The target is the UPF0179 protein E2P64_04515 from a Candidatus Bathyarchaeota archaeon, or possibly one domain of it. Its binding site spans strands, loops and helices, mixing aromatic and polar side chains.

Target sequence: MNNLKIFRGSGSTLQKVTLIGKKQARKGFRFLFEGEAELCSGCSIKKVCLGNLRPGRLYEIVKISDKSFPCILHSEEAVVVEVSEPLIDAAILSKTAISGALIKYEKHECDKWDCYHWNRCFPSGLTKGDRCKVDRVKGSLSCPLGVQLLLVSLQMQD

Starting 88-residue minibinder: QETEEELLKKLKEVLKRMKILKRRMAKTLKEMKKYGYKGGHFAAPLGPEGNQLQLERSQLKIKYKVSLKVRKKLIREIKEARKRKKKQ

Predicted structure:
């Protein structure tokens, strides 16, 4: 019992390497990844640039390197960056909103598209069935339809 | 239970909403192209302005997807209401 292998990662197991255009290579910048563009089809670094990210997911730039490569898509240099999946604020059913719980993301039924809370109930970067960890319960949300909702922060998983 | 007439009114409203959303999605795509968006479905965002438009467009797509589900449900309910009316 000489080596207790407890790895205290900084959370960086969710950090991934990609390339992004120089004009948006800024710490804290968030983007929705859409996958391969048509112009990327002949790119020699495509696997490193695109292969670590999932289409439809939200990413945040956490580190910027000095390395860059020419990029036709950005019409400039693309800079090597590290990204993470940020916490996403979402309204979920109160019965599932338990701090630390692993859930499969589900959206409640609603078609009130002009609702003040729409962006919390239907946040970008989340798809039905996505595996998430409830990071923190942030408070209640007053639903005009009477649905019992809590505002949570979600940590995306795999 | 809702009548056929009530359901048809709701369907008309959803179809209007879907037209508005389609038009707005096309407009935001056109604006994204001004900021260097060159892909169809899977392109990295280009610049802060293009990124903001991408996030806006993603919300429009979500609203449209929800509207498709509502339309499908309403069409089913209208068919059932017509069946009840014919049996009377």
């Amino acid at each position: 019992m000489n080596n207790l292998k407890i790895f205290r990662g900084s959370g960086s197991t969710l950090q991934k390497v990609t390339l992004i255009g120089k004009k948006q290579a800024r710490k804290g910048f968030r983007f929705l990844f859409e996958g391969e563009a048509e112009l990327c089809s002949g790119c020699s670094i495509k696997k490193v640039c695109l292969g670590n990210l999932r289409p439809g997911r939200l990413y945040e730039i956490v580190k910027i390197s000095d390395k860059s490569f020419p990029c036709i898509l950005h019409s400039e240099e693309a800079v090597v960056v590290e990204v993470s999946e940020p916490l996403i604020d979402a309204a979920i059913l109160s019965k599932t909103a338990i701090s630390g719980a692993l859930i499969k993301y589900e959206k409640h039924e609603c078609d009130k598209w002009d609702c003040y809370h729409w962006n919390r109930c239907f946040p970008s970067g989340l798809t039905k069935g996505d595996r998430c960890k409830v990071d923190r319960v942030k408070g209640s949300l007053s639903c005009p339809l009477g649905v019992q909702l809590l505002l949570v922060s979600l940590q995306m998983q795999d | 239970q809702e009548t056929e007439e009530e359901l048809l009114k709701k369907l008309k409203e959803v179809l209007k909403r879907m037209k508005i959303l389609k038009r707005r999605m096309a407009k935001t795509l056109k604006e994204m192209k001004k900021y260097g968006y060159k892909g169809g479905h899977f392109a990295a965002p280009l610049g802060p302005e293009g990124n903001q438009l991408q996030l806006e467009r993603s919300q429009l797509k979500i609203k449209y997807k929800v509207s498709l589900k509502v339309r499908k449900k309403l069409i089913r309910e209208i068919k059932e209401a017509r069946k009840r009316k014919k049996k009377q």

Every structure and binding effect described here is computed, not measured. Each trial makes replacements in the template, the best binder so far, and only predicted improvements are carried forward.

Trial 1. Could p.Lys63Ala give the binder a tighter hold on the target?

Prediction: No, the hold stays similar. Alanine in helix 3 still rests against target Trp113 and Trp118, suggesting that lysine's length and charge are dispensable.

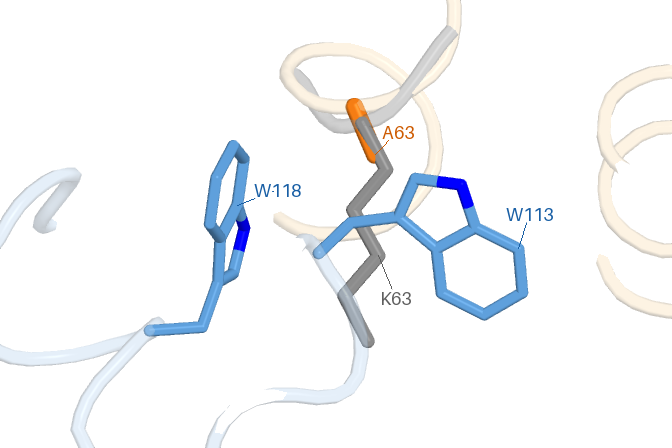
p.Lys63Ala beside target Trp113 and Trp118, with the old side chain gray, the new one orange and target residues blue. Dashes in these pictures mark polar contacts in a single prediction; the text goes by what most predictions agree on, which may be fewer bonds.

Trial 2. Is p.Pro45Met with p.Gln54Phe and p.Lys63Trp a gain-of-affinity combination?

Prediction: No, it greatly reduces affinity. The binder cannot be placed reliably, so its new contacts are unknown. Phenylalanine cannot reproduce glutamine's hydrogen bonds to target Leu32 and Glu34, one possible cause.

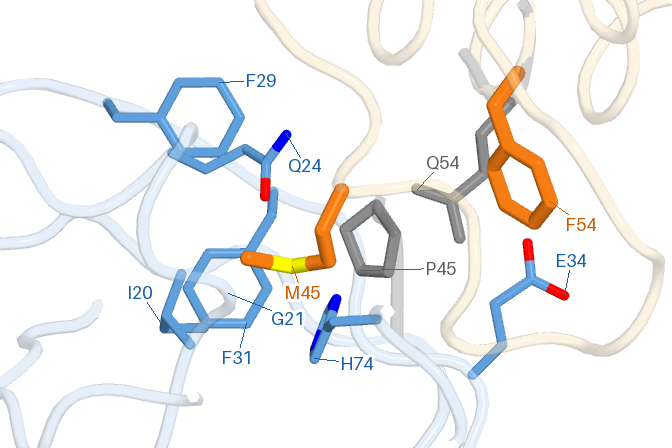
p.Pro45Met and p.Gln54Phe with target Gln24, Glu34 and His74.

Trial 3. True or false: p.Phe42Arg, p.Asn51Asp and p.Val70Ala together would boost affinity.

Prediction: False; affinity goes down. Arginine gains a hydrogen bond to target His74, but aspartate loses asparagine's bond to the target Arg30 backbone, and alanine only grazes target Asp111. These helix 3 losses may outweigh the gain.

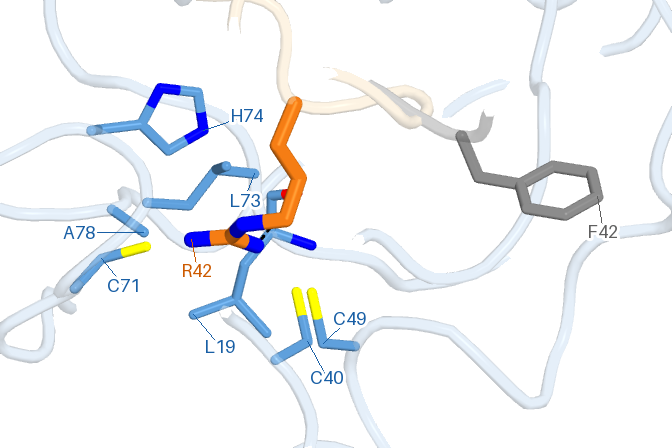
p.Phe42Arg near target Leu73 and His74, with the old binder overlaid on the new pose.

Trial 4. How would binding shift if the binder took on p.Leu46Met?

Prediction: It would probably not shift. Leucine in helix 2 lies against target His74, whereas methionine merely brushes target Gln24, so the original contact appears expendable.

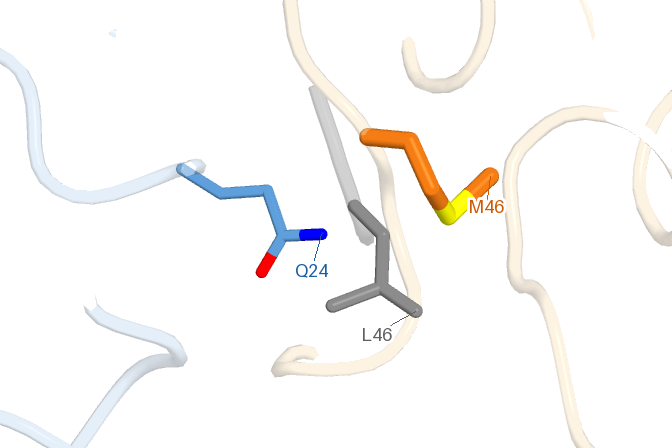
p.Leu46Met near target Gln24, with the old binder overlaid on the new pose.

Trial 5. Does p.Ile20Val undermine what the template already does well?

Prediction: No, it keeps pace. This helix 1 isoleucine scarcely reaches target Trp113, so little seems lost when the shorter valine makes no lasting contact.

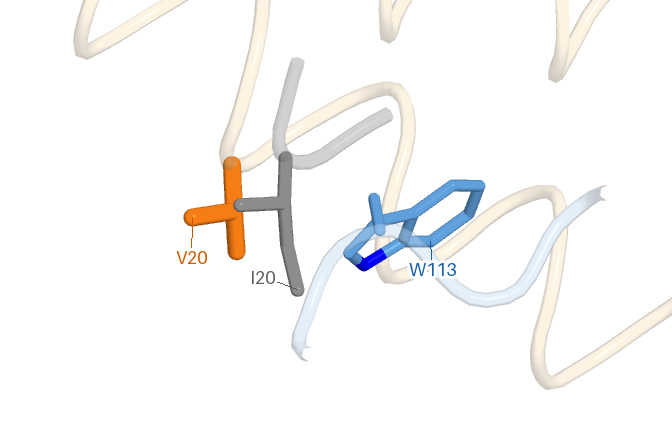
p.Ile20Val with target Trp113.

Trial 6. Could p.Phe42Asn, p.Ala43Val and p.Ile62Leu tighten the binder's hold?

Prediction: No, the hold loosens. Asparagine adds hydrogen bonds to target Thr18 and Leu19, and leucine still meets target Phe122. Valine, however, loses alanine's backbone bond to target Gly35, perhaps because its branched side chain shifts helix 2.

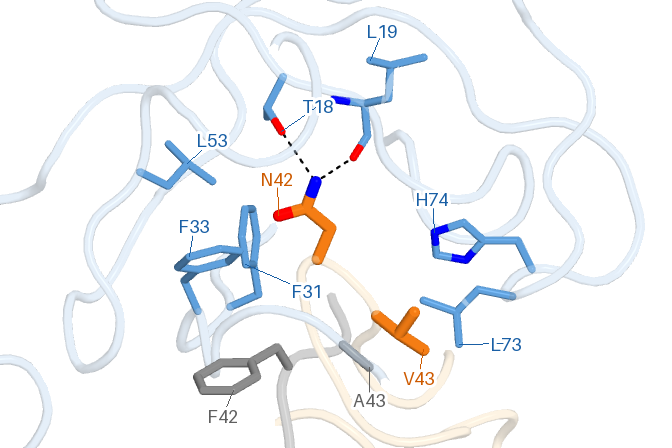
p.Phe42Asn and p.Ala43Val near target Thr18, Leu19 and His74, with the old binder overlaid on the new pose.

Trial 7. Is p.Tyr37Ser a gain-of-affinity replacement?

Prediction: No, it reduces affinity. This loop tyrosine hydrogen-bonds to target Glu34. Serine also carries a hydroxyl but makes no stable contact, probably for lack of reach.

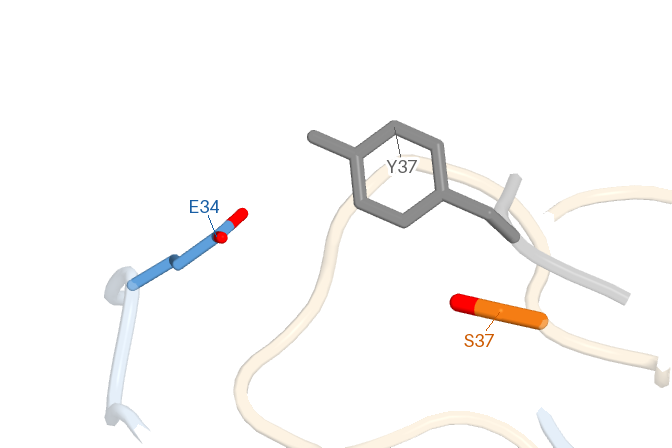
p.Tyr37Ser with target Glu34.

Trial 8. True or false: p.Phe42Asn, p.Leu46Ile and p.Lys63Arg together would raise affinity.

Prediction: False; affinity stays level. Asparagine makes only glancing contacts, isoleucine meets target Lys23, and arginine bonds to the target Trp113 backbone. Binder Gln54 lets go of target Glu34, possibly offsetting the gains.

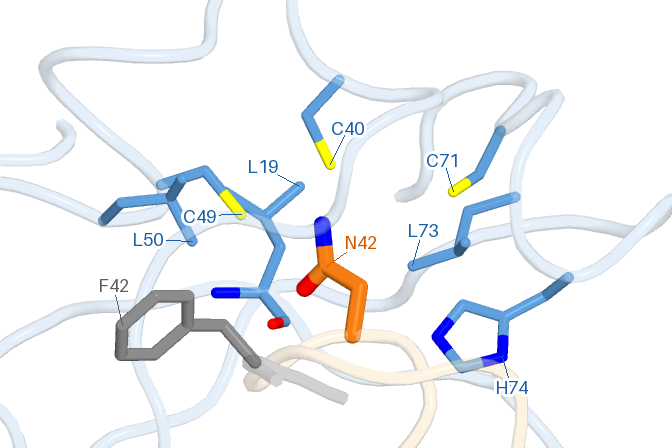
p.Phe42Asn near target Leu19, Cys49 and His74, with the old binder overlaid on the new pose.

Trial 9. How would binding shift with p.Phe42Leu, p.Leu46Val and p.Lys63Arg?

Prediction: It would probably stay much the same. Unlike the loosely placed phenylalanine, leucine nestles among target residues including Leu19, Ile20 and Leu73. Valine meets target Gln24 and arginine bonds to target Trp113, but binder Gln54 again releases target Glu34, which may cancel any benefit.

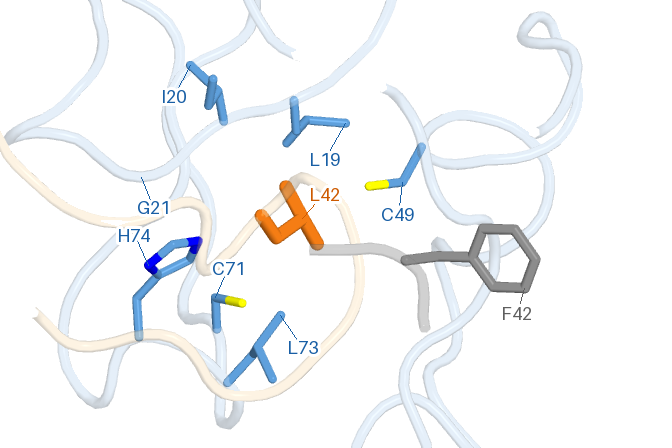
p.Phe42Leu near target Leu19, Ile20 and Leu73, with the old binder overlaid on the new pose.

Trial 10. Do p.Arg17His, p.Ala43Arg and p.Ile62Lys undermine the template's binding?

Prediction: Yes, they undermine it. Position 43 trades its backbone bond to target Gly35 for a salt bridge with target Glu34. Lysine gives up isoleucine's packing against target Phe122 and approaches target Lys107, where like charges plausibly repel.

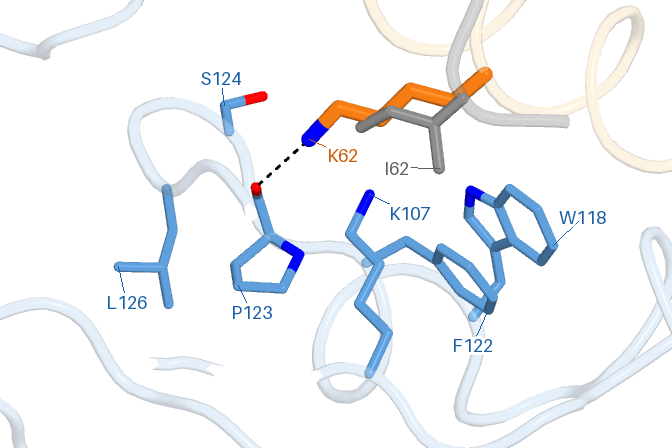
p.Ile62Lys with target Lys107, Phe122 and Pro123.

Trial 11. Could p.Met32Val, p.Tyr37Ala and p.Ser58Lys give a tighter hold?

Prediction: No, a far looser one, with no trustworthy bound structure. Binder Met32 has no regular target contact in the template, so the likelier causes are removing tyrosine's bond to target Glu34 and putting a long lysine where serine bonds to target Ser124.

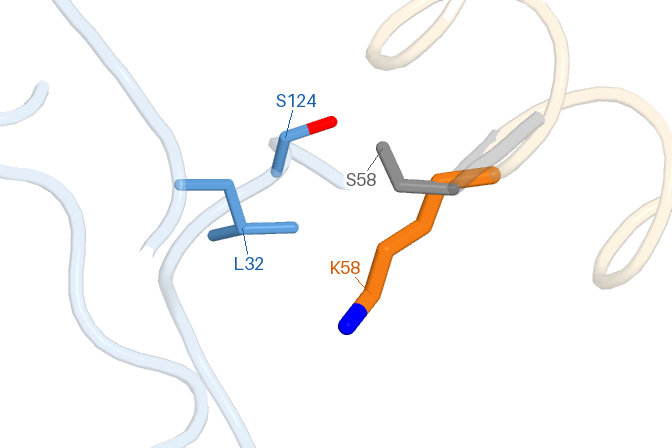
p.Ser58Lys with target Leu32 and Ser124.

Trial 12. Is p.Lys63Thr a gain-of-affinity replacement?

Prediction: No, it lowers affinity. Threonine stays against both target tryptophans and hydrogen-bonds to Trp118, while binder Gln59 loses its own bond to that residue. Since alanine is tolerated, disturbing a neighbor seems a likelier cause than removing lysine.

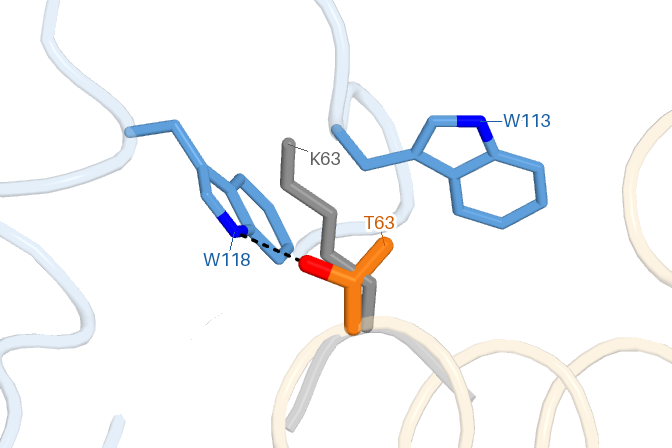
p.Lys63Thr with target Trp113 and Trp118.

Trial 13. True or false: p.Arg17Lys, p.Ala43Tyr and p.Gln54Ala together would boost affinity.

Prediction: False; affinity falls. Each replacement costs hydrogen bonding to the target: lysine with Asp111, tyrosine with Gly35, and alanine with Leu32 and Glu34. Their separate effects cannot be told apart.

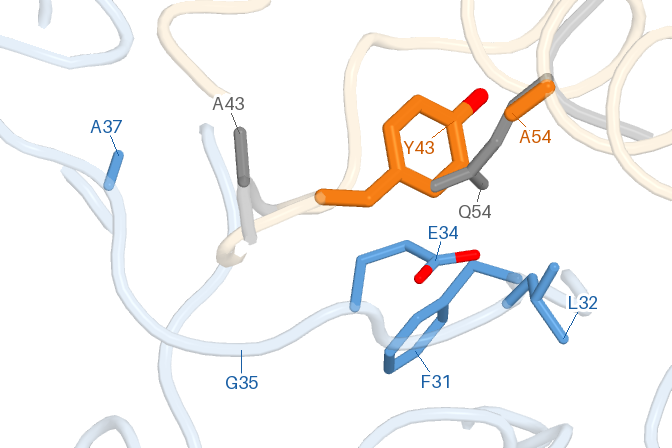
p.Ala43Tyr and p.Gln54Ala with target Leu32, Glu34 and Gly35.

Trial 14. How would binding shift if the binder took on p.Pro45Phe?

Prediction: It would probably strengthen. Proline in helix 2 offers a backbone bond to target Gln24, whereas phenylalanine settles against target Ile20, Gly21, His74, Glu76 and Ala78. Binder Ala44 also gains a backbone bond to target Gly21. The broad nonpolar ring seems to fill a pocket that proline leaves empty. This design becomes the template.

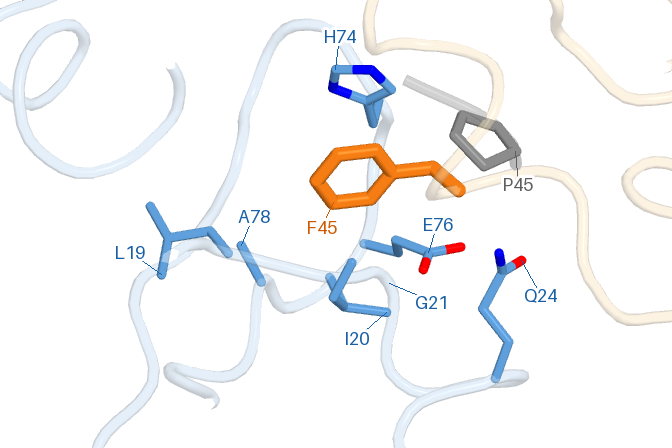
p.Pro45Phe near target Ile20, His74 and Ala78, with the old binder overlaid on the new pose.

Trial 15. Do p.Arg17Val, p.Ala44Leu and p.Gln59Tyr undermine what this template does well?

Prediction: Yes, severely, and the binder's placement becomes uncertain. Leucine may crowd alanine's close approach to target Gly21 and Gln24. Tyrosine may disrupt glutamine's bonds to target Trp118, Phe122 and Ser124, while valine cannot copy arginine's bond to target Asp111.

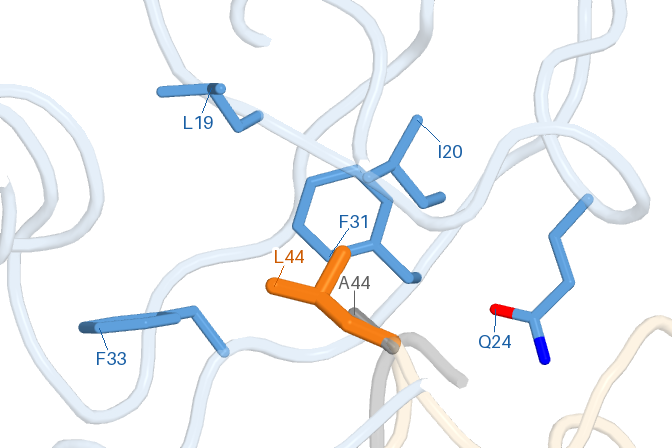
p.Ala44Leu with target Ile20, Gln24 and Phe31.

Trial 16. Could p.Leu29Met, p.Phe45Pro and p.Asn51Gly tighten the hold?

Prediction: No, it loosens. Restoring proline removes the ring's packing, consistent with trial 14, and glycine loses asparagine's bond to the target Arg30 backbone. Binder position 29 has no persistent contact either way.

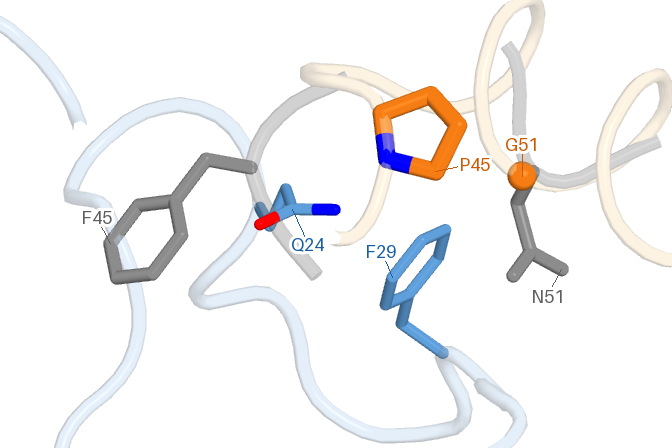
p.Phe45Pro and p.Asn51Gly near target Gln24 and Phe29, with the old binder overlaid on the new pose.

Trial 17. Is p.Arg17His with p.Phe42Ser and p.Gln54His a gain-of-affinity combination?

Prediction: Yes, affinity improves. Binder His17 hydrogen-bonds to target Trp113 in place of arginine's bond to Asp111. Serine sheds phenylalanine's packing, but its backbone bonds to target His74. Binder His54 keeps the bond to target Glu34 and now leans on Leu32 instead of bonding to it. Histidine's polar ring may suit both sites, although no replacement can be credited alone. All three are kept.

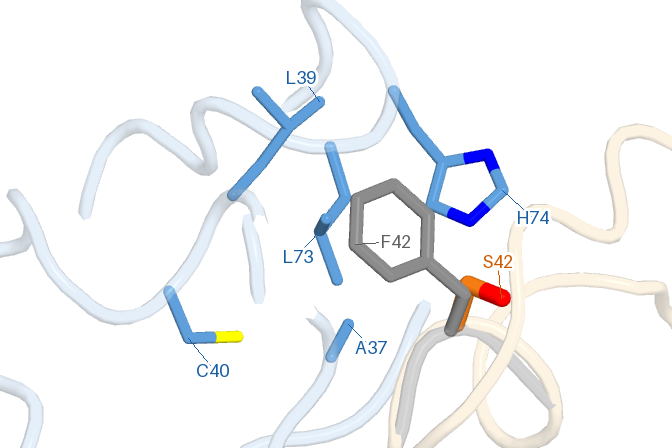
p.Phe42Ser with target Leu39, Leu73 and His74.

The best design carries p.Arg17His, p.Phe42Ser, p.Pro45Phe and p.Gln54His. It is predicted to bind far better than the start, with a confidently modelled interface.

Final sequence: QETEEELLKKLKEVLKHMKILKRRMAKTLKEMKKYGYKGGHSAAFLGPEGNQLHLERSQLKIKYKVSLKVRKKLIREIKEARKRKKKQ

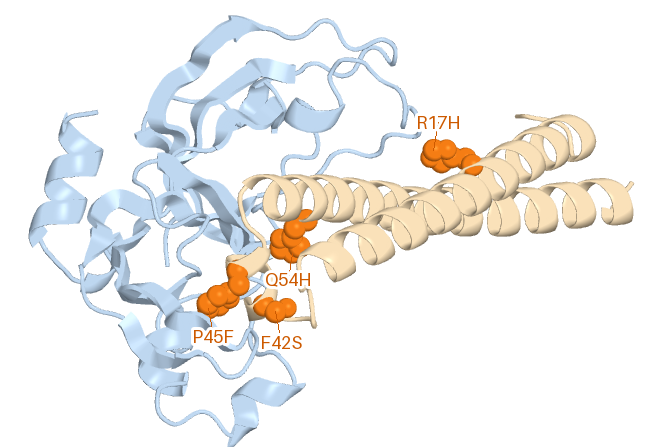
The final complex, with the target pale blue, the binder pale orange and side chains that differ from the start as orange spheres.

Against this target, the predictions most clearly favor phenylalanine at binder position 45, the only replacement to help when tried alone. They also favor keeping binder Tyr37, long enough to hydrogen-bond to target Glu34. Helix 2 bonds to the target largely through its backbone, and alanines at 43 and 44 appear safest, though larger residues are tested only in combinations. Binder positions 42 and 46 accept several side chains.

Elsewhere in the binder, the favored design pairs packing with hydrogen bonding through His17 and His54. It retains polar Asn51, Ser58 and Gln59, along with nonpolar Ile62 and Val66 against target Phe122. The predictions argue against shortening binder Tyr37 or placing threonine at 63 and, less certainly, against lysine at 58 or 62 and the loss of hydrogen-bonding side chains at 51 and 54.